The target was the Streptomyces enamine deaminase RidA (YjgF/YER057c/UK114 family).

Target sequence: MSSSDSGVRRISSGGPYEDVIGYSRAVALPNGLVLVSGCTAADAGGPYDQTVKAFEAAFKALAEAGMGPEHVVRTRMYLTHARDVDEVGRAHKTLFDAVRPASSMIIVNGFVDPGMVVEVEVEAFKEVEG

Starting antibody Fv, with heavy (H:) and light (L:) chains each numbered sequentially: VH: QVQLLESGAELARPGASVKLSCKASGYTVTTYYMQWVRQRPGQGLEWIGAIRFGDGDTRYSQKFKGKATLTADTSSSTASMQLSSLASEDSAVYYCARQKSFMDYWGQGTSVTVSS VL: DIQMTQSPSSLSASLGGKVTITCKANQDILIFLAWYQHKPGKGPRLLIYYAELRFSGISSRFSGSGSGRDYSFSISNLEPEDAATYYCLQKSEDSYTFGGGTKLEIK

A model of the two together, with the target as the first chain:
């Protein structure tokens, strides 16, 4: 993915829906902020496994922007059932305990795929070399 | 720059105790675990345990429970490991390592030799 | 208890070549696996974490892959400085387990 004239880079994961609904896997801003679109892993099993694998997809998008999990400053986790909060939280702690991003956990009515129990978003920041 | 400076080599007799230290610099230690790993001569790496500076939360490998005791002093940014009831199989190089996601920065290692 | 079986235990390869080292876990460890390089007299060096991500400053000659129980690590375009012992490391919530190590010699 090449950068635009404004220095904004749009990163693709090659997924079929990017062209269908008009989105990027991630958008990297010239100020060092990277926004990663929601990631899911519906086929990964239970809430813990889905959360870990969903964040893995986000980490791969960050790597395309020259960043890693250590640069994450914001996470959002959307869940369909409040009963899954502990398992999703446990996954988040395993991944981010030392990184300590700003974080939200929100219960939603549902996702487009009924096998999805969690969707995650990340924002990452890396200071631009002057 | 993140740096971990380990204490100097130790020579001990069987049955004695030694205390190894690891001083961290270049970052704020409070939310990080300090990990401890050893390598005996001709052997691979073995995980010993970990301690978090801010609250002292401590984890031990089952093999090293009763052998190793971990402490941490946030004000001096120093983690310490006491090895007790030393035996010849405790002769090894001992490493400290900072954990962020995984162990990313390591000390240079401290040699411990147990001989009669 | 999680166990990591690393193979081969040693191997020898030529400059400019490629090597692949494997680790197999006795249970699913998802992405919680890293690869380290260790040279005598120095602390280990983190190369790959979360199975496939290169740590900051690590050459693209180093790569990792795998999921579930089966993980691979490769070095391409071998250089003399790659002579070392390599370890996989599994991370759990409260413990770590190293593989047995692979000693790489460069001819």
């Amino acid at each position: 993915m090449s950068s635009s004239d404004s220095g904004v880079r749009r990163i693709s994961s090659g997924g079929p829906y990017e062209d269908v609904i008009g989105y990027s896997r991630a958008v990297a801003l010239p100020n060092g902020l990277v926004l990663v679109s929601g990631c899911t892993a519906a086929d990964a099993g239970g809430p813990y496994d889905q959360t870990v694998k969903a964040f893995e997809a986000a980490f791969k998008a960050l790597a395309e922007a020259g960043m890693g999990p250590e640069h994450v400053v914001r996470t959002r986790m959307y869940l369909t059932h409040a009963r899954d909060v502990d398992e999703v939280g446990r996954a988040h702690k395993t991944l981010f305990d030392a990184v300590r991003p700003a974080s939200s956990m929100i219960i939603v009515n549902g996702f487009v795929d009924p096998g999805m129990v969690v969707e995650v978003e990340v924002e990452a920041f890396k200071e631009v070399e002057g | 720059q993140v740096q971990l400076l380990e204490s100097g080599a130790e020579l001990a007799r069987p049955g004695a105790s030694v205390k190894l230290s690891c001083k961290a610099s270049g970052y704020t230690v409070t939310t990080y675990y300090m990990q401890w790993v050893r390598q005996r001569p001709g052997q691979g790496l073995e995980w010993i345990g970990a301690i978090r500076f801010g609250d002292g939360d401590t984890r031990y490998s089952q093999k090293f429970k009763g052998k190793a005791t971990l402490t941490a002093d946030t004000s001096s940014s120093t983690a310490s490991m006491q090895l007790s009831s030393l035996a010849s199989e405790d002769s090894a190089v001992y490493y400290c390592a900072r954990q962020k996601s995984f162990m990313d920065y390591w000390g240079q290692g401290t040699s411990v030799t147990v001989s009669s | 208890d999680i166990q990591m079986t690393q193979s081969p235990s040693s191997l020898s390869a030529s400059l400019g070549g490629k090597v692949t080292i494997t680790c197999k876990a006795n249970q699913d460890i998802l992405i919680f696996l890293a690869w380290y390089q260790h040279k005598p007299g120095k602390g280990p060096r983190l190369l790959i974490y979360y199975a496939e991500l290169r740590f900051s400053g690590i050459s693209s000659r180093f790569s990792g892959s795998g999921s579930g129980r089966d993980y691979s690590f490769s070095i391409s375009n071998l250089e003399p400085e790659d002579a070392a012992t390599y370890y996989c490391l599994q991370k759990s919530e409260d413990s770590y387990t190293f593989g047995g190590g692979t000693k790489l010699e460069i001819k």

All structures and outcomes here were computed, not measured.

The first mutant combined L:p.Phe32Leu and L:p.Glu52Asp, and predicted binding worsened sharply. L:Phe32 had rested against target Val52, Thr94 and Leu95, whereas leucine reached only Val52. L:Asp52 kept the salt bridge to target Lys60. Lost hydrophobic coverage seemed the likelier cause, although neither substitution was tested alone.

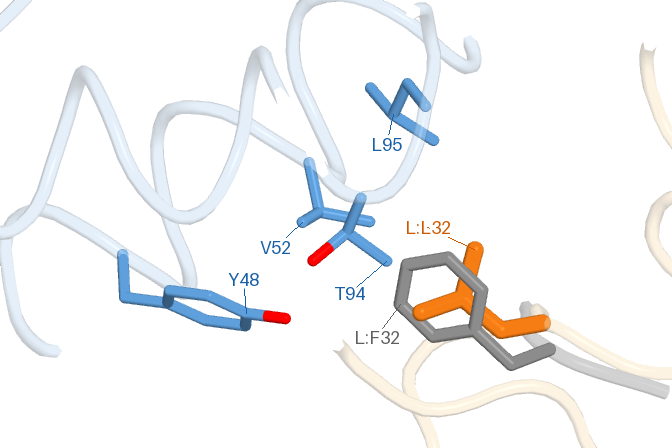
L:p.Phe32Leu near target Tyr48, Val52, Thr94 and Leu95, with the old side chain gray, the new one orange and target residues blue. These views use one predicted model apiece and draw its polar contacts as dashes; the discussion ignores those that don't recur across predictions.

Swapping in L:p.Leu53Trp gave a much weaker predicted binder. This CDR-L2 leucine had lain against target Phe59 and Pro69. The mutant could not be placed reliably, perhaps because an indole was too bulky there.

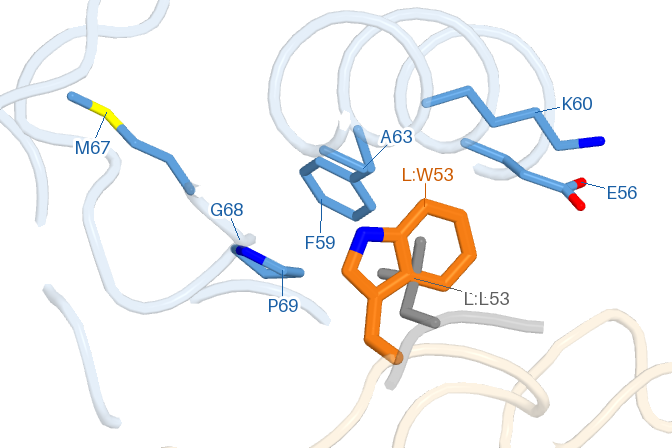
L:p.Leu53Trp beside target Phe59, Lys60 and Pro69.

Introduced together, H:p.Ser101Gly and L:p.Lys91Arg severely compromised modelled affinity. H:Ser101 had only grazed target Pro69, while L:Lys91 had hydrogen-bonded to the backbone of target Thr94. No dependable pose emerged to distinguish a looser CDR-H3 from a poorly fitting arginine.

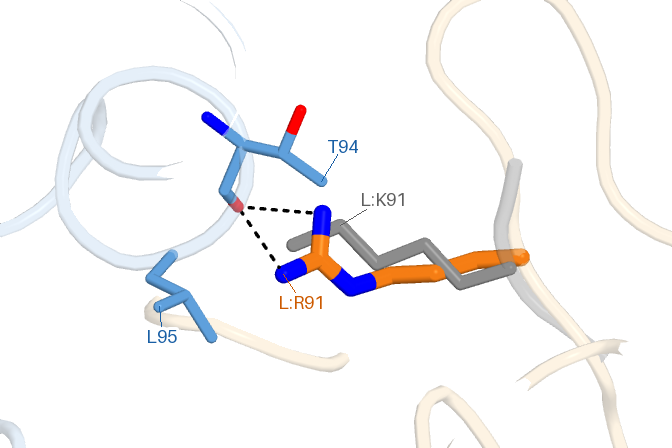
L:p.Lys91Arg with target Thr94 and Leu95.

With L:p.Ile31Tyr, predicted binding fell steeply. The CDR-L1 isoleucine had touched target Val52 and Glu56. The mutant's binding mode was uncertain, but a large ring may have crowded that helix.

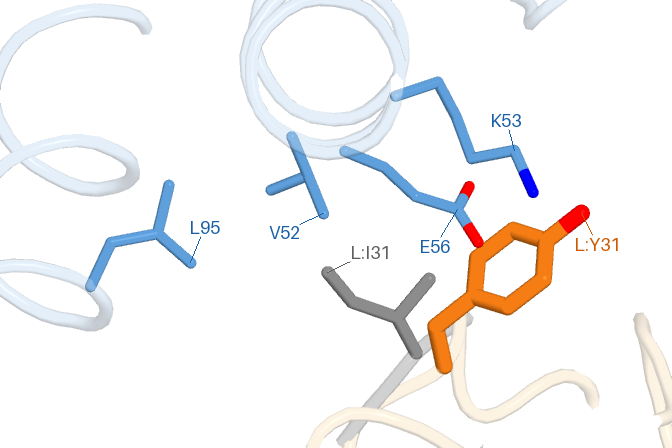
L:p.Ile31Tyr, laid onto the earlier pose, near target Val52, Lys53 and Glu56.

Putting in H:p.Gln99Met and L:p.Tyr50Leu left a far weaker binder in the prediction. H:Gln99 had merely brushed target Ala98, but L:Tyr50 had contacted target Phe59, Pro69 and Leu95 and hydrogen-bonded to the Leu95 backbone. Losing that ring was the more obvious suspect, though no trustworthy pose confirmed it.

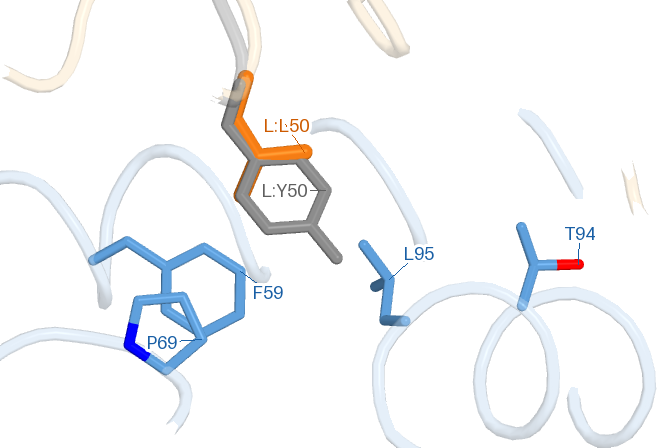
L:p.Tyr50Leu among target Phe59, Pro69, Thr94 and Leu95.

H:p.Tyr33Phe with H:p.Lys100Leu improved computed affinity, and this mutant became the incumbent. H:33 skimmed target Asp97 both before and after. In CDR-H3, lysine had leaned on target Glu70, and leucine did so while also reaching Ala98 and Val99. That added nonpolar contact may have helped, but the credit belonged to the pair.

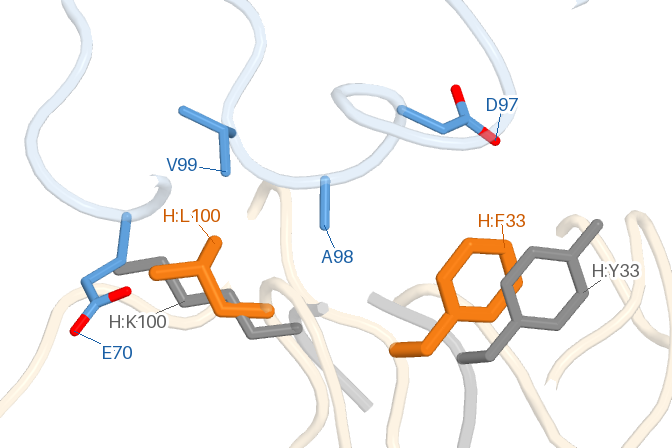
H:p.Lys100Leu and H:p.Tyr33Phe with target Glu70, Asp97, Ala98 and Val99.

On that background came H:p.Tyr32Pro, and predicted binding improved, so it too was carried forward. The CDR-H1 tyrosine had made no consistent contact, and proline only grazed target Ala98. H:Arg52 gained a hydrogen bond to the target Asp97 backbone, while H:Leu100 lost target Val99. Proline restricts the backbone, so it may have acted by shaping the loop.

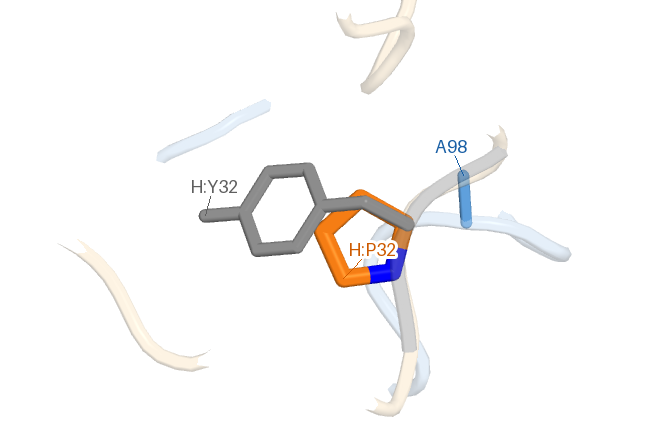
H:p.Tyr32Pro near target Ala98.

Swapping in L:p.Tyr49Val and L:p.Lys91Leu made the binder much weaker in the model. Framework L:Tyr49 had lain against target Pro69 and Glu70, hydrogen-bonding to the latter, and L:Lys91 had bonded to the target Thr94 backbone. Neither replacement could donate a side-chain hydrogen bond, and neither kept a stable contact. New contacts elsewhere apparently did not compensate.

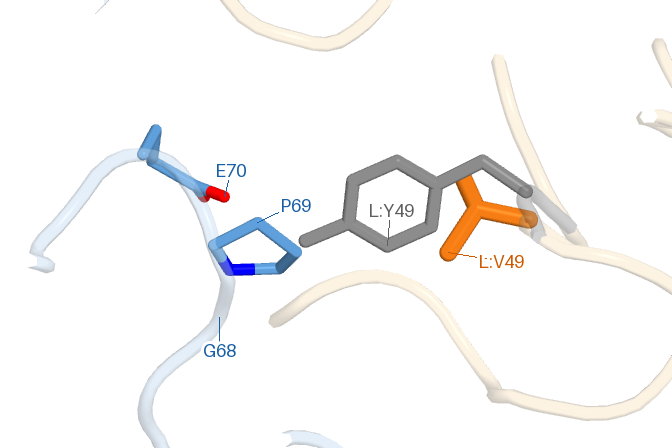
L:p.Tyr49Val beside target Gly68, Pro69 and Glu70.

Introduced alone, L:p.Glu93Thr roughly conserved predicted affinity, and the incumbent stayed. This CDR-L3 position traded a salt bridge with target Arg90 for contact with Lys93 and a hydrogen bond to Thr94, apparently an even exchange.

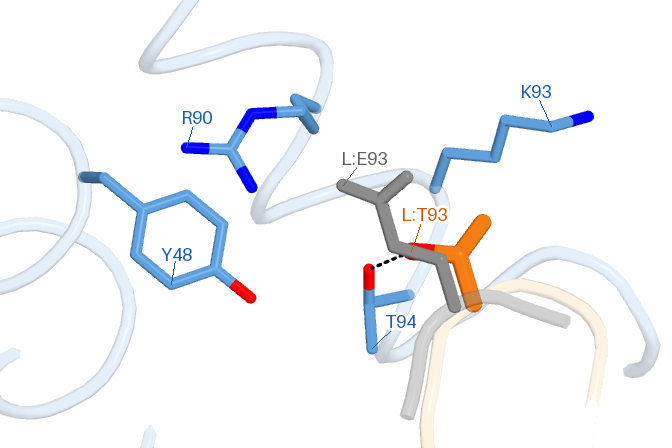
L:p.Glu93Thr with target Arg90, Lys93 and Thr94.

For L:p.Phe32Trp, modelled binding worsened. Tryptophan kept the contacts with target Val52, Thr94 and Leu95 and added a hydrogen bond to Tyr48. However, L:Tyr50 lost its backbone bond and L:Leu53 lost target Pro69, suggesting that the larger ring displaced its neighbours.

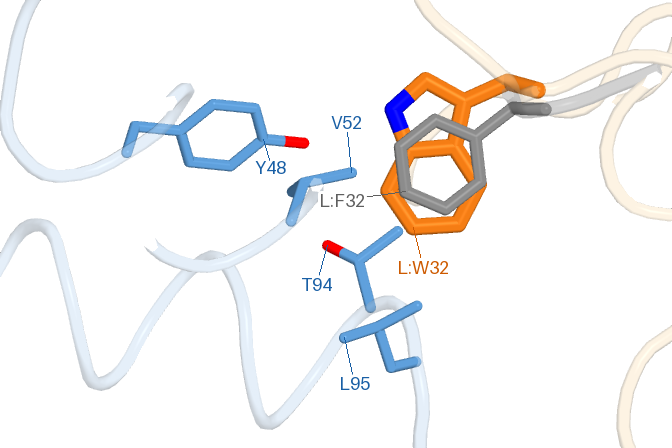
L:p.Phe32Trp among target Tyr48, Val52, Thr94 and Leu95.

With H:p.Leu100Arg and L:p.Ile31Asn swapped in, the mutant was expected to bind much like the incumbent, and was not kept. Arginine lay against target Glu70 as leucine had, while asparagine gave up target Val52 and only brushed Glu56. Unless the effects cancelled, neither position strictly required a hydrophobic side chain.

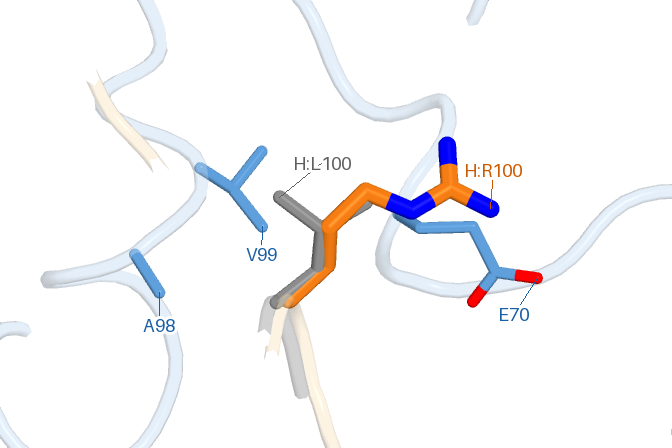
H:p.Leu100Arg near target Glu70, Ala98 and Val99.

Together, L:p.Phe32Tyr and L:p.Tyr50His drastically reduced computed affinity. The original rings had covered the target patch around Leu95, and the mutant had no reliable pose. Both replacements added polarity against a largely hydrophobic surface, a plausible cost that could not be divided between them.

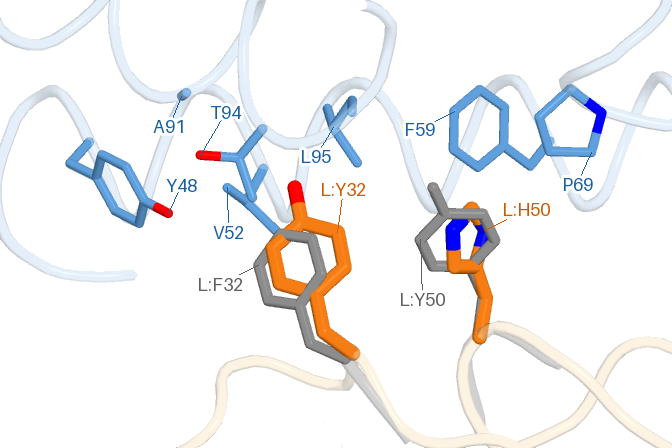
L:p.Phe32Tyr and L:p.Tyr50His, laid onto the earlier pose, near target Val52, Phe59, Pro69 and Leu95.

Next came L:p.Tyr50Glu with L:p.Glu52Tyr, and predicted binding dropped heavily. L:Glu50 retained target Pro69 but not Phe59 or Leu95. L:Tyr52 replaced the salt bridge to target Lys60 with contacts to Glu56 and Lys60 and a bond to the Glu56 backbone. A carboxylate on the hydrophobic patch was probably costly, though the lost bridge may also have mattered.

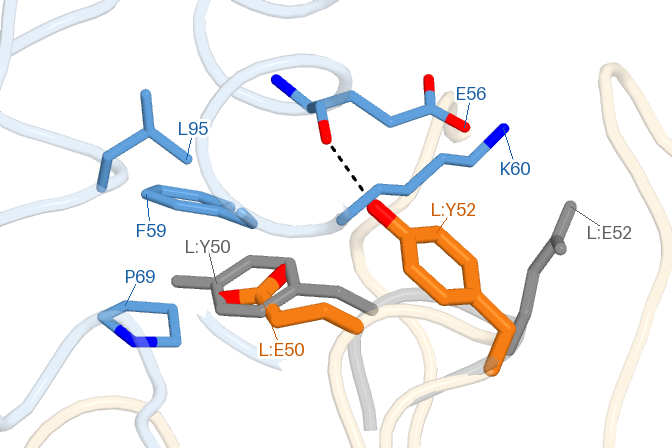
L:p.Tyr50Glu and L:p.Glu52Tyr with target Glu56, Phe59, Lys60, Pro69 and Leu95.

Swapping in H:p.Arg52Trp produced a far weaker predicted binder. This CDR-H2 arginine had held target Asp97 through a salt bridge and a backbone hydrogen bond, despite the like charge of nearby target Arg100. The mutant's placement was unresolved, but a bulky, neutral indole could not have supplied that charge pairing.

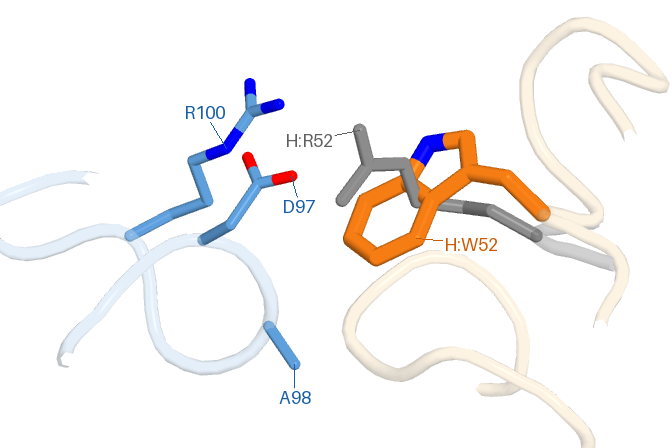
H:p.Arg52Trp, laid onto the earlier pose, near target Asp97, Ala98 and Arg100.

L:p.Tyr49Arg left modelled affinity about the same and was not adopted. A salt bridge to target Glu70 replaced the tyrosine's hydrogen bond and ring contacts. Considering the earlier valine mutant, a side chain long and polar enough to engage Glu70 seemed more important than the ring.

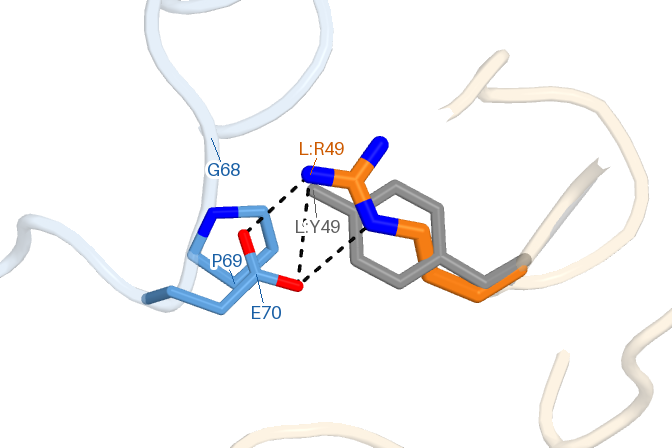
L:p.Tyr49Arg beside target Gly68, Pro69 and Glu70.

With L:p.Tyr50Phe, predicted binding held, and the incumbent remained. Phenylalanine still covered target Phe59, Pro69 and Leu95 without the backbone hydrogen bond. The hydroxyl thus looked dispensable, which also argued against loss of this bond alone explaining earlier declines.

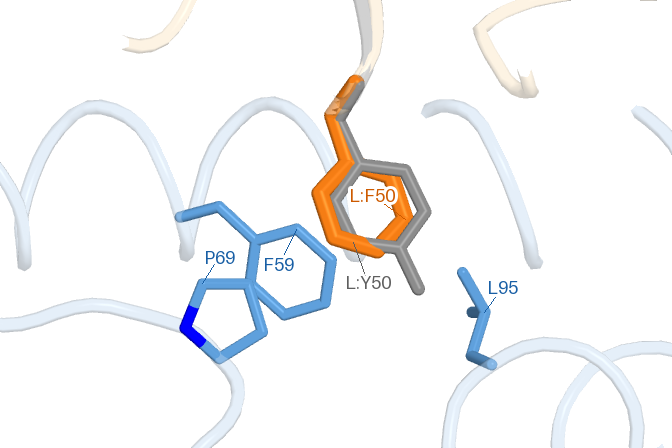
L:p.Tyr50Phe among target Phe59, Pro69 and Leu95.

Swapping in H:p.Thr31Asn gave a predicted binder on a par with the incumbent, which was retained. Threonine had touched target Ala98 and Arg100, and asparagine kept only Arg100, suggesting that this Ala98 contact contributed little.

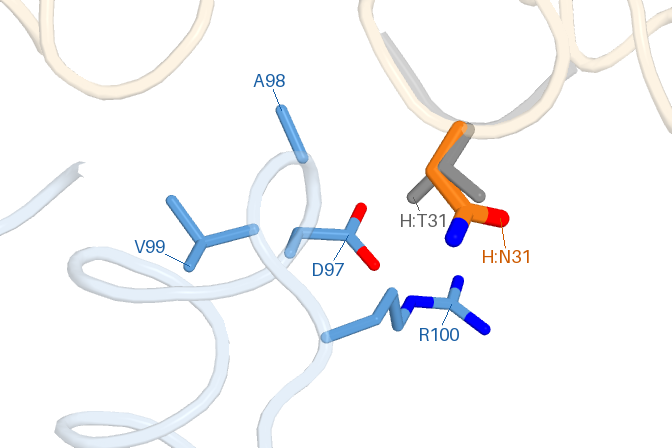
H:p.Thr31Asn near target Ala98 and Arg100.

The best design overall carried H:p.Tyr32Pro, H:p.Tyr33Phe and H:p.Lys100Leu. It had a confidently modelled interface and was predicted to bind better than the starting Fv.

Final sequence: VH: QVQLLESGAELARPGASVKLSCKASGYTVTTPFMQWVRQRPGQGLEWIGAIRFGDGDTRYSQKFKGKATLTADTSSSTASMQLSSLASEDSAVYYCARQLSFMDYWGQGTSVTVSS VL: DIQMTQSPSSLSASLGGKVTITCKANQDILIFLAWYQHKPGKGPRLLIYYAELRFSGISSRFSGSGSGRDYSFSISNLEPEDAATYYCLQKSEDSYTFGGGTKLEIK

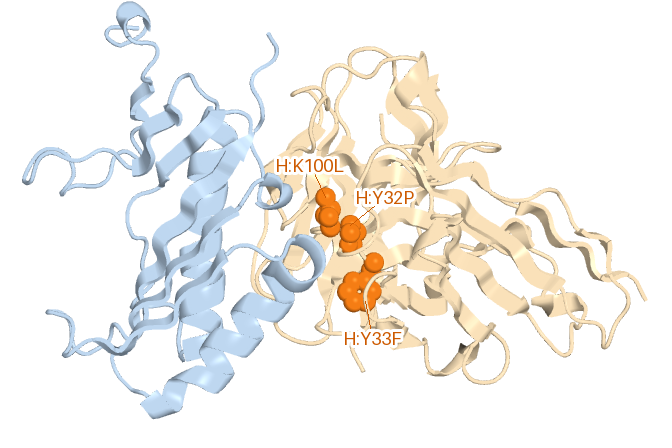
The final complex, with the target pale blue, the binder pale orange and side chains differing from the start as orange spheres.

The predictions favored closely fitted hydrophobic side chains over target Val52, Phe59, Pro69 and Leu95: phenylalanine at L:32, tyrosine or phenylalanine at L:50, and leucine at L:53. Around them, they favored arginine at H:52 for target Asp97 and tyrosine or arginine at L:49 for target Glu70. Lysine at L:91, facing the target Thr94 backbone, and glutamate at L:52, facing target Lys60, looked worth keeping, although both were only changed in paired substitutions.

The predicted gains came from the heavy loops near target Ala98, through proline at H:32 and the combination of H:Phe33 and H:Leu100. H:31 and L:93 each tolerated another small polar residue. The changes to avoid were larger aromatics at L:31, L:32, L:53 and H:52 and, on the evidence of paired substitutions, giving up the benzene ring at L:32 or L:50.